Designing a minibinder for a bacterial multi-ubiquitin domain-containing protein

The target is a bacterial multi-ubiquitin domain-containing protein.

Target sequence: MEHKNDSSKDHGNGHNKVYVIVVNGREKEWNKKEISFKEVVILAFGSYQENNRTCYTVTYTRGNNHKPQGSMVVGDTIRIKHKMIFNVTATDKS

Starting binder: SKEEEFREIVESMVRFLEEQVERAEARGVDREARRRLREMMRALRERAAEALRAMGRDARVLEGFLDSLEELNREIISYLQELRRRRQ

Predicted structure:
């Protein structure tokens, strides 16, 4: 991320690495090695509500070896793996 | 393998949605909402079973199943959100 603004790069060495991950049954391209809770929600629904009334549930499978499956909470960032699977919903806490 | 990936996509989606529906029902839904959720979950499970039986087929067939399952997933999630809005 830090070198995104480097304008001197014209060679093809090290093209951006693209992962394919699955979010609610749809494949999504992701060009970073990590993904945050908020980013997963945005992939799922197109937006993320900042208020305290919406509760998001994020689970995953096919994660990295030391954490092959689990859930995420607000503020989490995890390293992804090709074809990692996320399932996401939104509910009202009221 | 590709088949293992496909199976995990299908099975994890069904398990996840079953849990979300169970939570919604536990919080209380009226009779019509319960009936609708059960119908949608039945459709999802039937489509998932078809998808799993088709795992040995070509990639275009499997993509068609995933598209169909994602549509059902989206319908169920949208309905759960609508039920939430109605209650507040």
């Amino acid at each position: 991320m830090e070198h995104k603004n480097d304008s001197s790069k014209d060679h093809g060495n090290g093209h951006n690495k693209v992962y394919v991950i699955v979010v609610n049954g749809r494949e999504k391209e992701w060009n970073k090695k990590e993904i945050s809770f908020k980013e997963v929600v945005i992939l799922a629904f197109g937006s993320y509500q900042e208020n305290n009334r919406t509760c998001y549930t994020v689970t995953y499978t096919r994660g990295n070896n030391h954490k092959p499956q689990g859930s995420m909470v607000v503020g989490d960032t995890i390293r992804i793996k090709h074809k990692m699977i996320f399932n996401v919903t939104a509910t009202d806490k009221s | 393998s590709k088949e293992e990936e496909f199976r995990e996509i299908v099975e994890s989606m069904v398990r996840f949605l079953e849990e979300q529906v169970e939570r919604a029902e536990a919080r209380g839904v009226d009779r019509e909402a319960r009936r609708r959720l059960r119908e949608m979950m039945r459709a999802l499970r039937e489509r998932a079973a078809e998808a799993l039986r088709a795992m040995g087929r070509d990639a275009r067939v499997l993509e068609g199943f995933l598209d169909s399952l994602e549509e059902l997933n989206r319908e169920i999630i949208s309905y759960l959100q609508e039920l939430r809005r109605r209650r507040q």

All structures and binding effects described here are computed by a model, not measured.

What happens when the starting binder takes F16H in helix 1 and L66M in helix 3?

The pair is predicted to improve binding greatly. F16 lies against target strand residues T57, T59, N87, V88 and T89. H16 covers much the same patch and adds hydrogen bonds to T59 and T89, suggesting that a polar ring suits these hydroxyls. M66 also rests against target G25, which leucine only grazed, so either mutation may contribute. This candidate becomes the template, the best design so far and the base for further mutations.

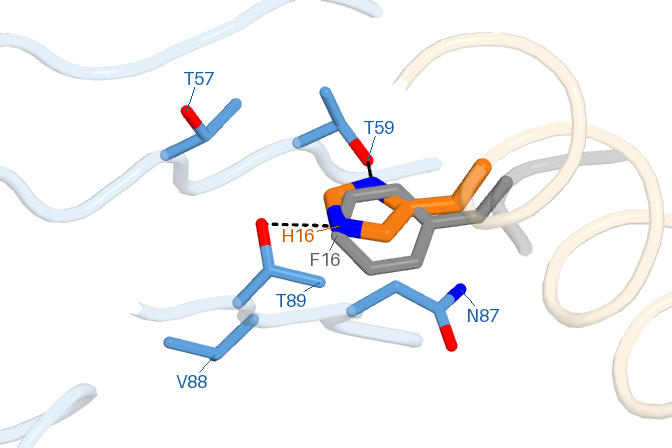
F16H beside target T57, T59, N87 and T89, with the old side chain gray, the new one orange and target residues blue. In every panel, a dashed line is a polar contact in that particular model; the discussion ignores those that don't recur across predictions.

How does the template respond to H16F, M66L and Y79F?

This candidate scores far below it. The two reversions remove the hydrogen bonds to target T59 and T89 and loosen the contact with target G25. Position 79, in helix 3, makes no lasting target contact with either ring, so the reversions are the likelier cause.

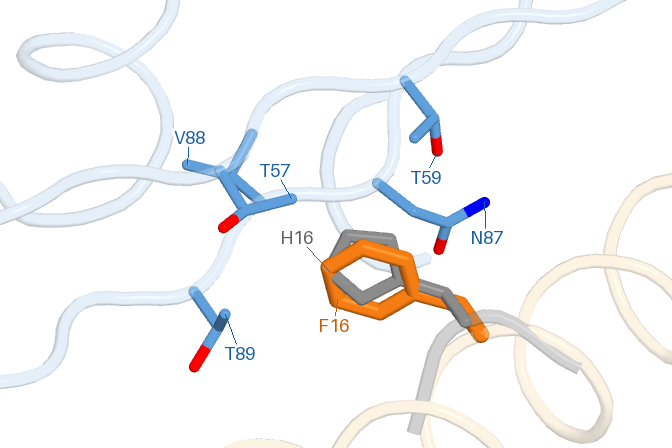
H16F among target T57, T59, N87, V88 and T89.

What if H16F is paired with Q81E in helix 3?

The combination is computed to be unfavorable. The histidine's hydrogen bonds disappear again, and E81 keeps little of the glutamine's contact with target A90. Because M66 stays in place, the result supports a role for H16, though Q81E may share the blame.

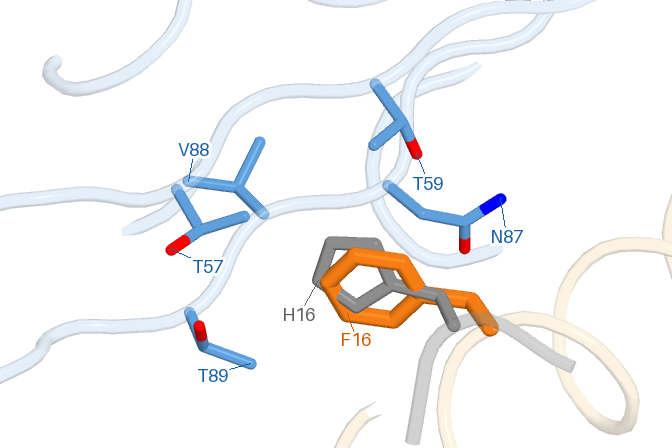
H16F next to target T57, T59, N87 and T89.

What do I9L and R27Y in helix 1 do alongside R84L in helix 3?

They are predicted to impair binding. L9 still meets target I85 but loses V22. L84 lies against target T54, T91 and D92, yet lacks the arginine's hydrogen bond to the D92 backbone. Y27 reaches target S94, while binder D67 loses a salt bridge to target R26. The added contacts apparently do not make up for the losses.

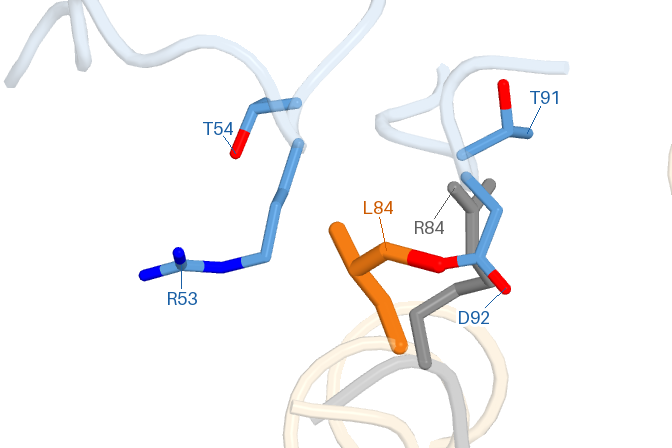
R84L near target T54, T91 and D92, with the old binder overlaid on the new pose.

How does a candidate with S12A, H16F and R84E fare?

It scores far below the template. Each mutation removes hydrogen bonding: from S12 in helix 1 to target N87, from H16 to target T59 and T89, and from R84 to the target D92 backbone. E84 also brings a negative charge near that aspartate. Their separate costs cannot be told apart.

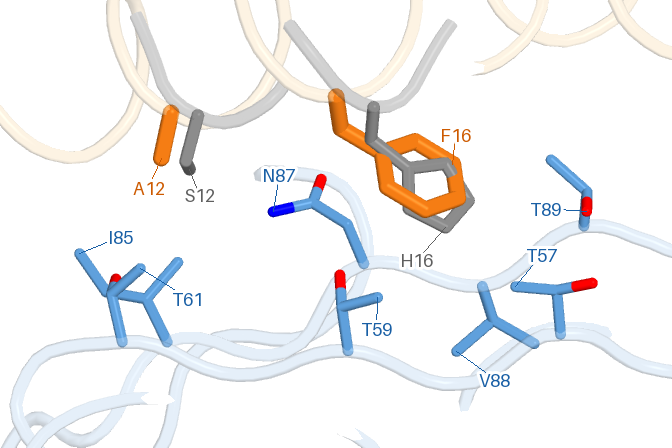
H16F and S12A with target T59, T61, I85, N87 and T89.

What follows from M13I in helix 1 and E70Q in helix 3?

Binding is predicted to diminish sharply. In the template, M13 only brushes target N24, G25 and N87, while E70 forms a salt bridge with target R26. Neutral glutamine cannot keep that bridge, and branched isoleucine may fit the helix less well. Both explanations are inferences, since the model cannot place this candidate reliably.

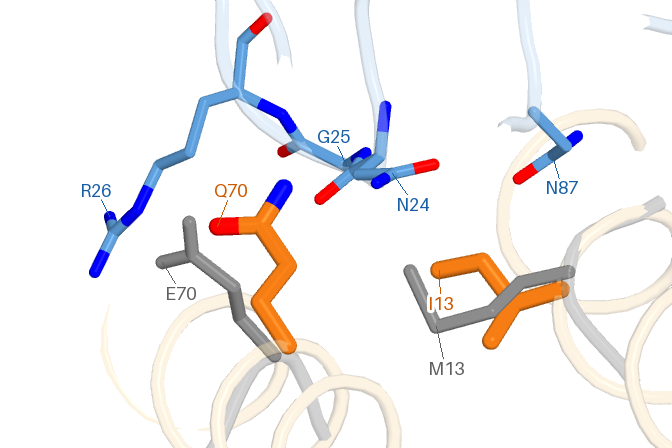
E70Q and M13I overlaid on the template's pose, near target N24, G25, R26 and N87.

What is the effect of H16K with Q20N, one turn along helix 1?

The pair is computed to be strongly unfavorable. No dependable bound structure emerges, so only the old contacts offer clues. Flexible, charged lysine may be unable to reproduce the histidine's fit between target T59 and T89, and asparagine may fall short of target T57 and T89, which Q20 touches.

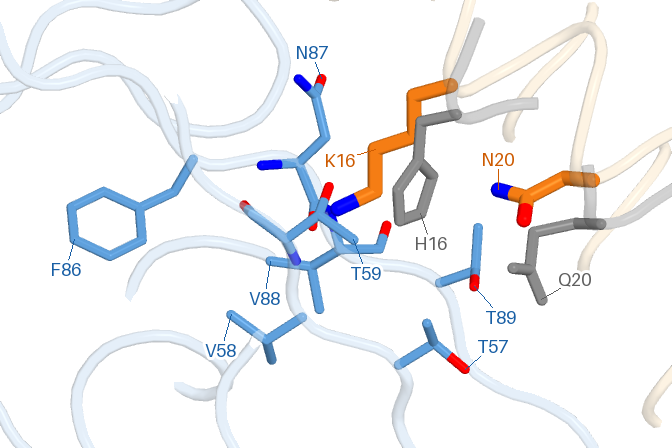
H16K and Q20N superimposed on the template's pose, beside target T57, T59, N87 and T89.

Where do Q20H and E70W leave the design?

They leave it scoring below the template. H20 stays against target T57 and forms a hydrogen bond to T89. W70 trades the salt bridge with target R26 for contact with N24 and a bond to its backbone. Further along helix 3, binder I77, Q81 and R84 lose contacts with target F45, A90 and D92, perhaps because the new rings shift how the binder sits.

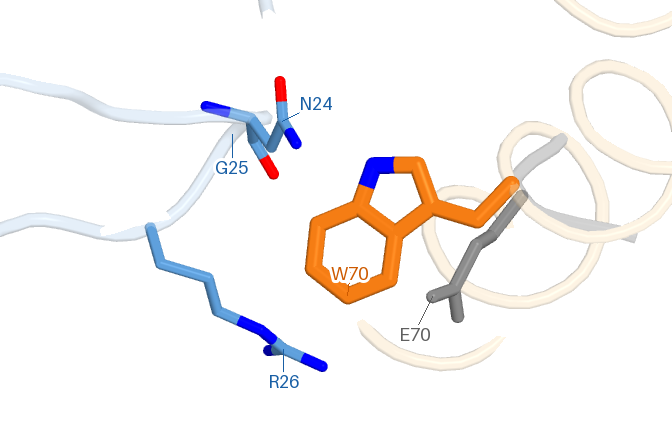
E70W near target N24, G25 and R26, with the old binder overlaid on the new pose.

What about Q20V, E70R and N73M together?

These mutations are predicted to boost binding. V20 keeps the contact with target T57 but gives up T89. R70 forfeits the salt bridge and puts a positive charge near target R26, yet still lies against it and forms hydrogen bonds to the backbone of target N24 and G25. Arginine's reach and hydrogen-bond donors may suit this loop enough to offset the repulsion. Binder N73 only skimmed target N24, and M73 has no persistent contact. None of the three can be credited alone, and all join H16 and M66 in the new template.

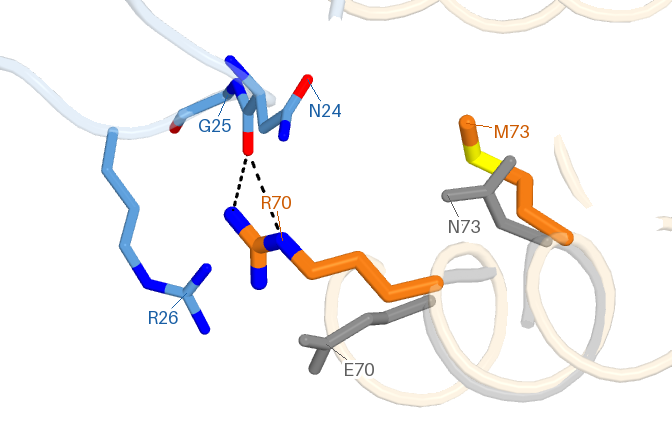
E70R and N73M by target N24, G25 and R26, with the old binder overlaid on the new pose.

What comes of R23M, A43G and S68T, one in each helix?

Predicted binding is essentially unchanged, and the template stays. R23 is at the fringe of target T57 and S71, and M23 only grazes T57. Binder positions 43 and 68 have no stable target contact before or after, which fits the neutral result.

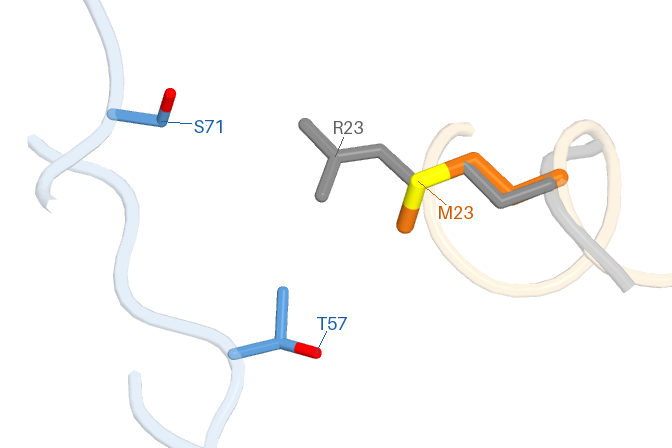
R23M near target T57 and S71.

How do E19K in helix 1 and Y79L and Q81K in helix 3 perform?

The candidate scores far below the template, and its placement on the target is uncertain. Beforehand, E19 only brushes target T59 and S71, Q81 rests against target T91, and Y79 has no lasting target contact. These modest contacts do not explain so large a drop.

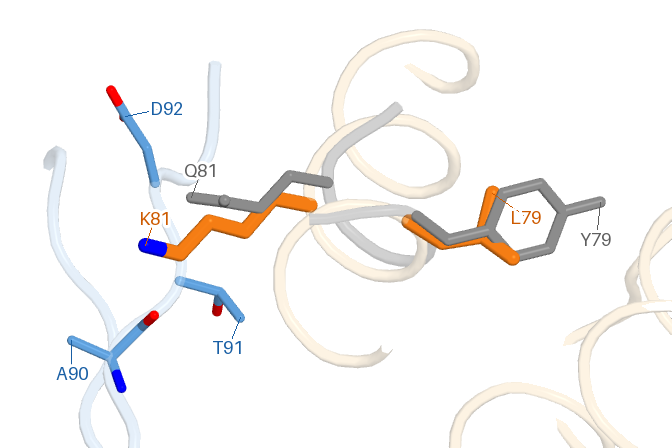
Q81K and Y79L overlaid on the template's pose, with target A90, T91 and D92.

And what do E19K and Q81K do by themselves?

They score about level with the template and are not carried forward. K19 gains a hydrogen bond to target S71, and K81 touches target T91 as glutamine did. The comparison singles out Y79L as the damaging mutation in the previous candidate, at least alongside these lysines. The aromatic ring may support the binder's own fold.

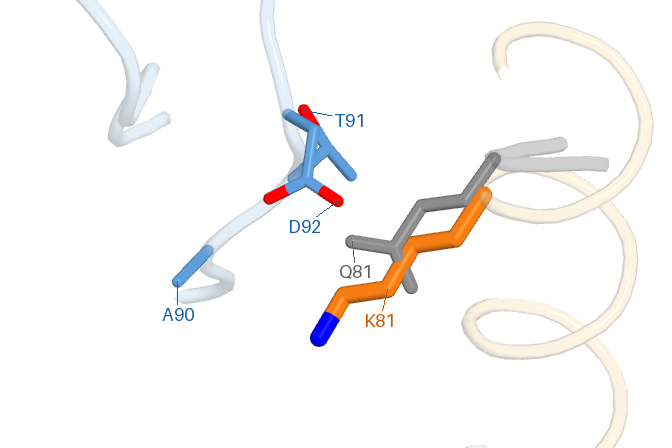
Q81K beside target A90, T91 and D92.

What happens with the neighboring mutations E19G and V20W?

They are predicted to impair binding severely. W20 extends from target T57 to T89 and T91 and forms a hydrogen bond to T89, but binder H16 loses contact with target V88. G19 gives up the glutamate's faint contacts. The bulky indole may disturb H16, or glycine may destabilize helix 1.

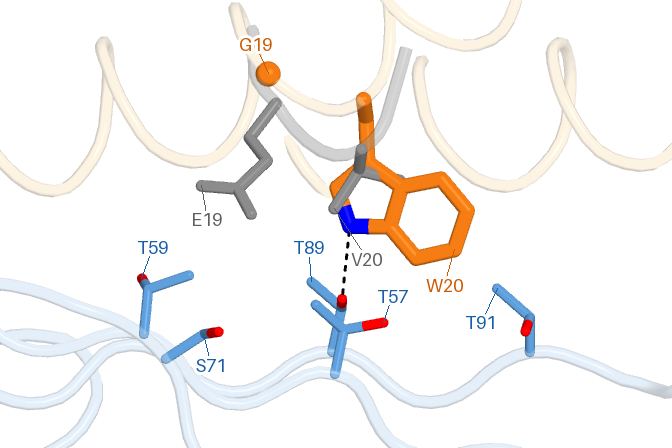
V20W and E19G with target T57, T59, S71, T89 and T91.

How does helix 3 fare with two tyrosines, R70Y and Q81Y?

The change is computed to be highly unfavorable. Y70 keeps hydrogen bonds to the backbone of target N24 and G25, while leaning on N24 instead of R26. Y81 leaves target T91 and bonds to the backbone of D92, K93 and S94. The contacts do not account for the loss, though bonds to a possibly mobile chain end may be worth little.

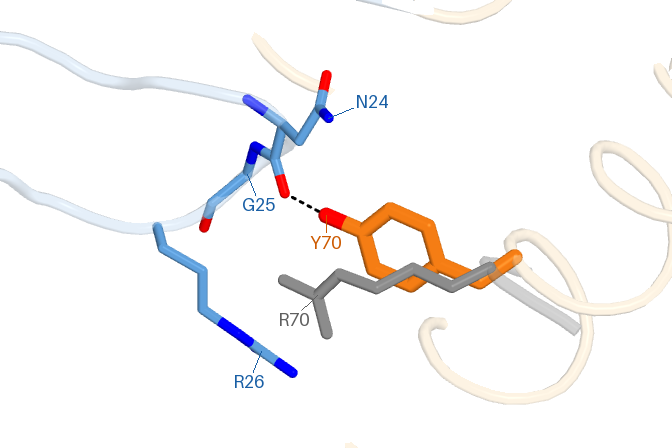
R70Y beside target N24, G25 and R26.

What if the histidine moves one turn, through H16Q and V20H?

Predicted binding falls steeply, and the model finds no trustworthy arrangement of the complex. Glutamine can form hydrogen bonds but lacks the ring that H16 lays across target T57, T59, N87 and V88. A histidine replacing V20, next to target T57 in the template, apparently does not compensate.

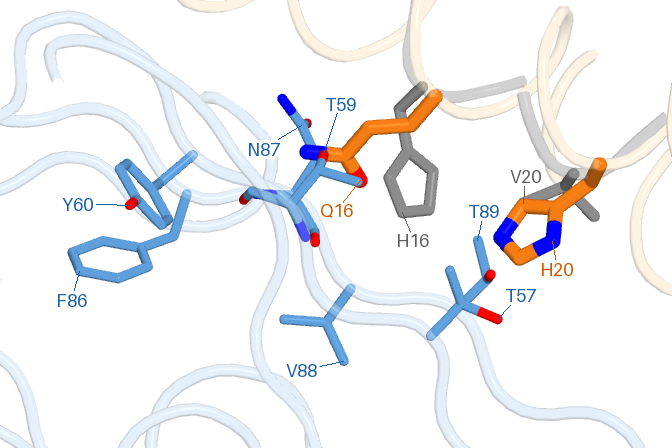
H16Q and V20H superimposed on the template's pose, near target T57, T59, N87, V88 and T89.

What is the result of M13H, R23S and M66Q?

This candidate scores far below the template. H13 engages target N24 and forms a hydrogen bond to N87, both of which methionine only skimmed. S23 loses the arginine's marginal contacts, Q66 still just grazes target G25, and binder R70 no longer lies against target R26. Both candidates that replace M13 fare poorly, hinting at a structural role, but neither isolates it.

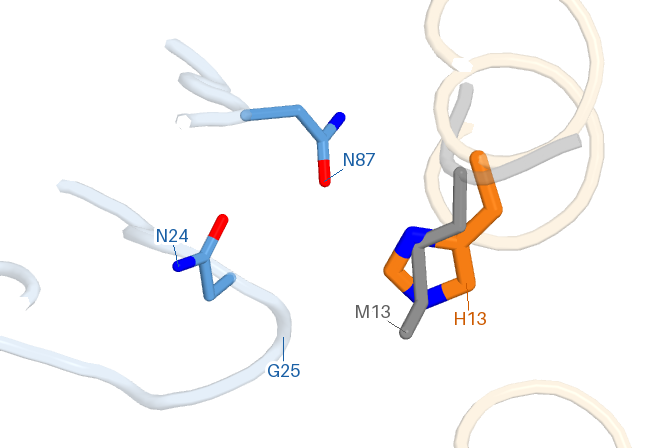
M13H with target N24, G25 and N87.

Which design comes out best overall?

It is the template carrying F16H, Q20V, L66M, E70R and N73M, which scores far above the start and has a confidently modelled interface.

Final binder: SKEEEFREIVESMVRHLEEVVERAEARGVDREARRRLREMMRALRERAAEALRAMGRDARVLEGFMDSLRELMREIISYLQELRRRRQ

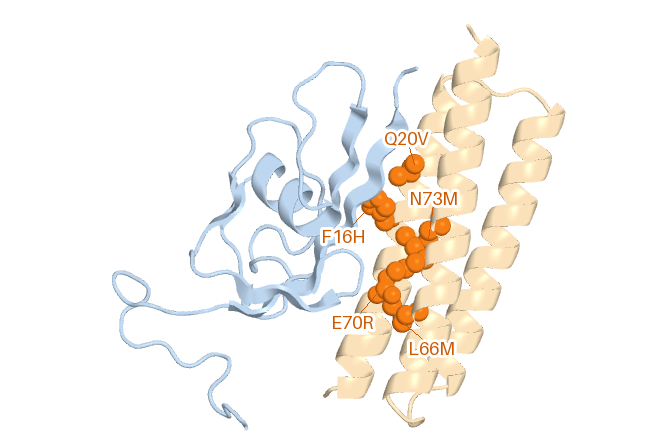
The final complex, with the target pale blue, the binder pale orange and side chains that differ from the start as orange spheres.

What does this target want from a binder?

The predictions favor a polar ring against the target's threonine-rich strands. Histidine at binder position 16 combines surface contact with hydrogen bonds to target T59 and T89, and every candidate replacing it scores lower, though always with other mutations present. Around it, the favored helix 1 has a small hydroxyl at S12 for target N87, compact hydrophobic side chains at V20 for target T57 and at I9 for target V22 and I85, and the acids E5 and E8 for target K83 and R62, respectively. Those acids are never varied, so their value rests on modelled contacts alone.

In helix 3, the favored design offers a long hydrogen-bond donor, R70, to the backbone of target N24 and G25, while binder I77, Q81 and R84 lie along target T89, T91 and K93. The predictions also favor keeping binder Y79 and, less certainly, M13, despite their scant target contact. They disfavor combinations that strip hydrogen bonds from binder positions 12, 16 and 84 or put aromatic rings at 20, 70 or 81, even when those rings make new contacts.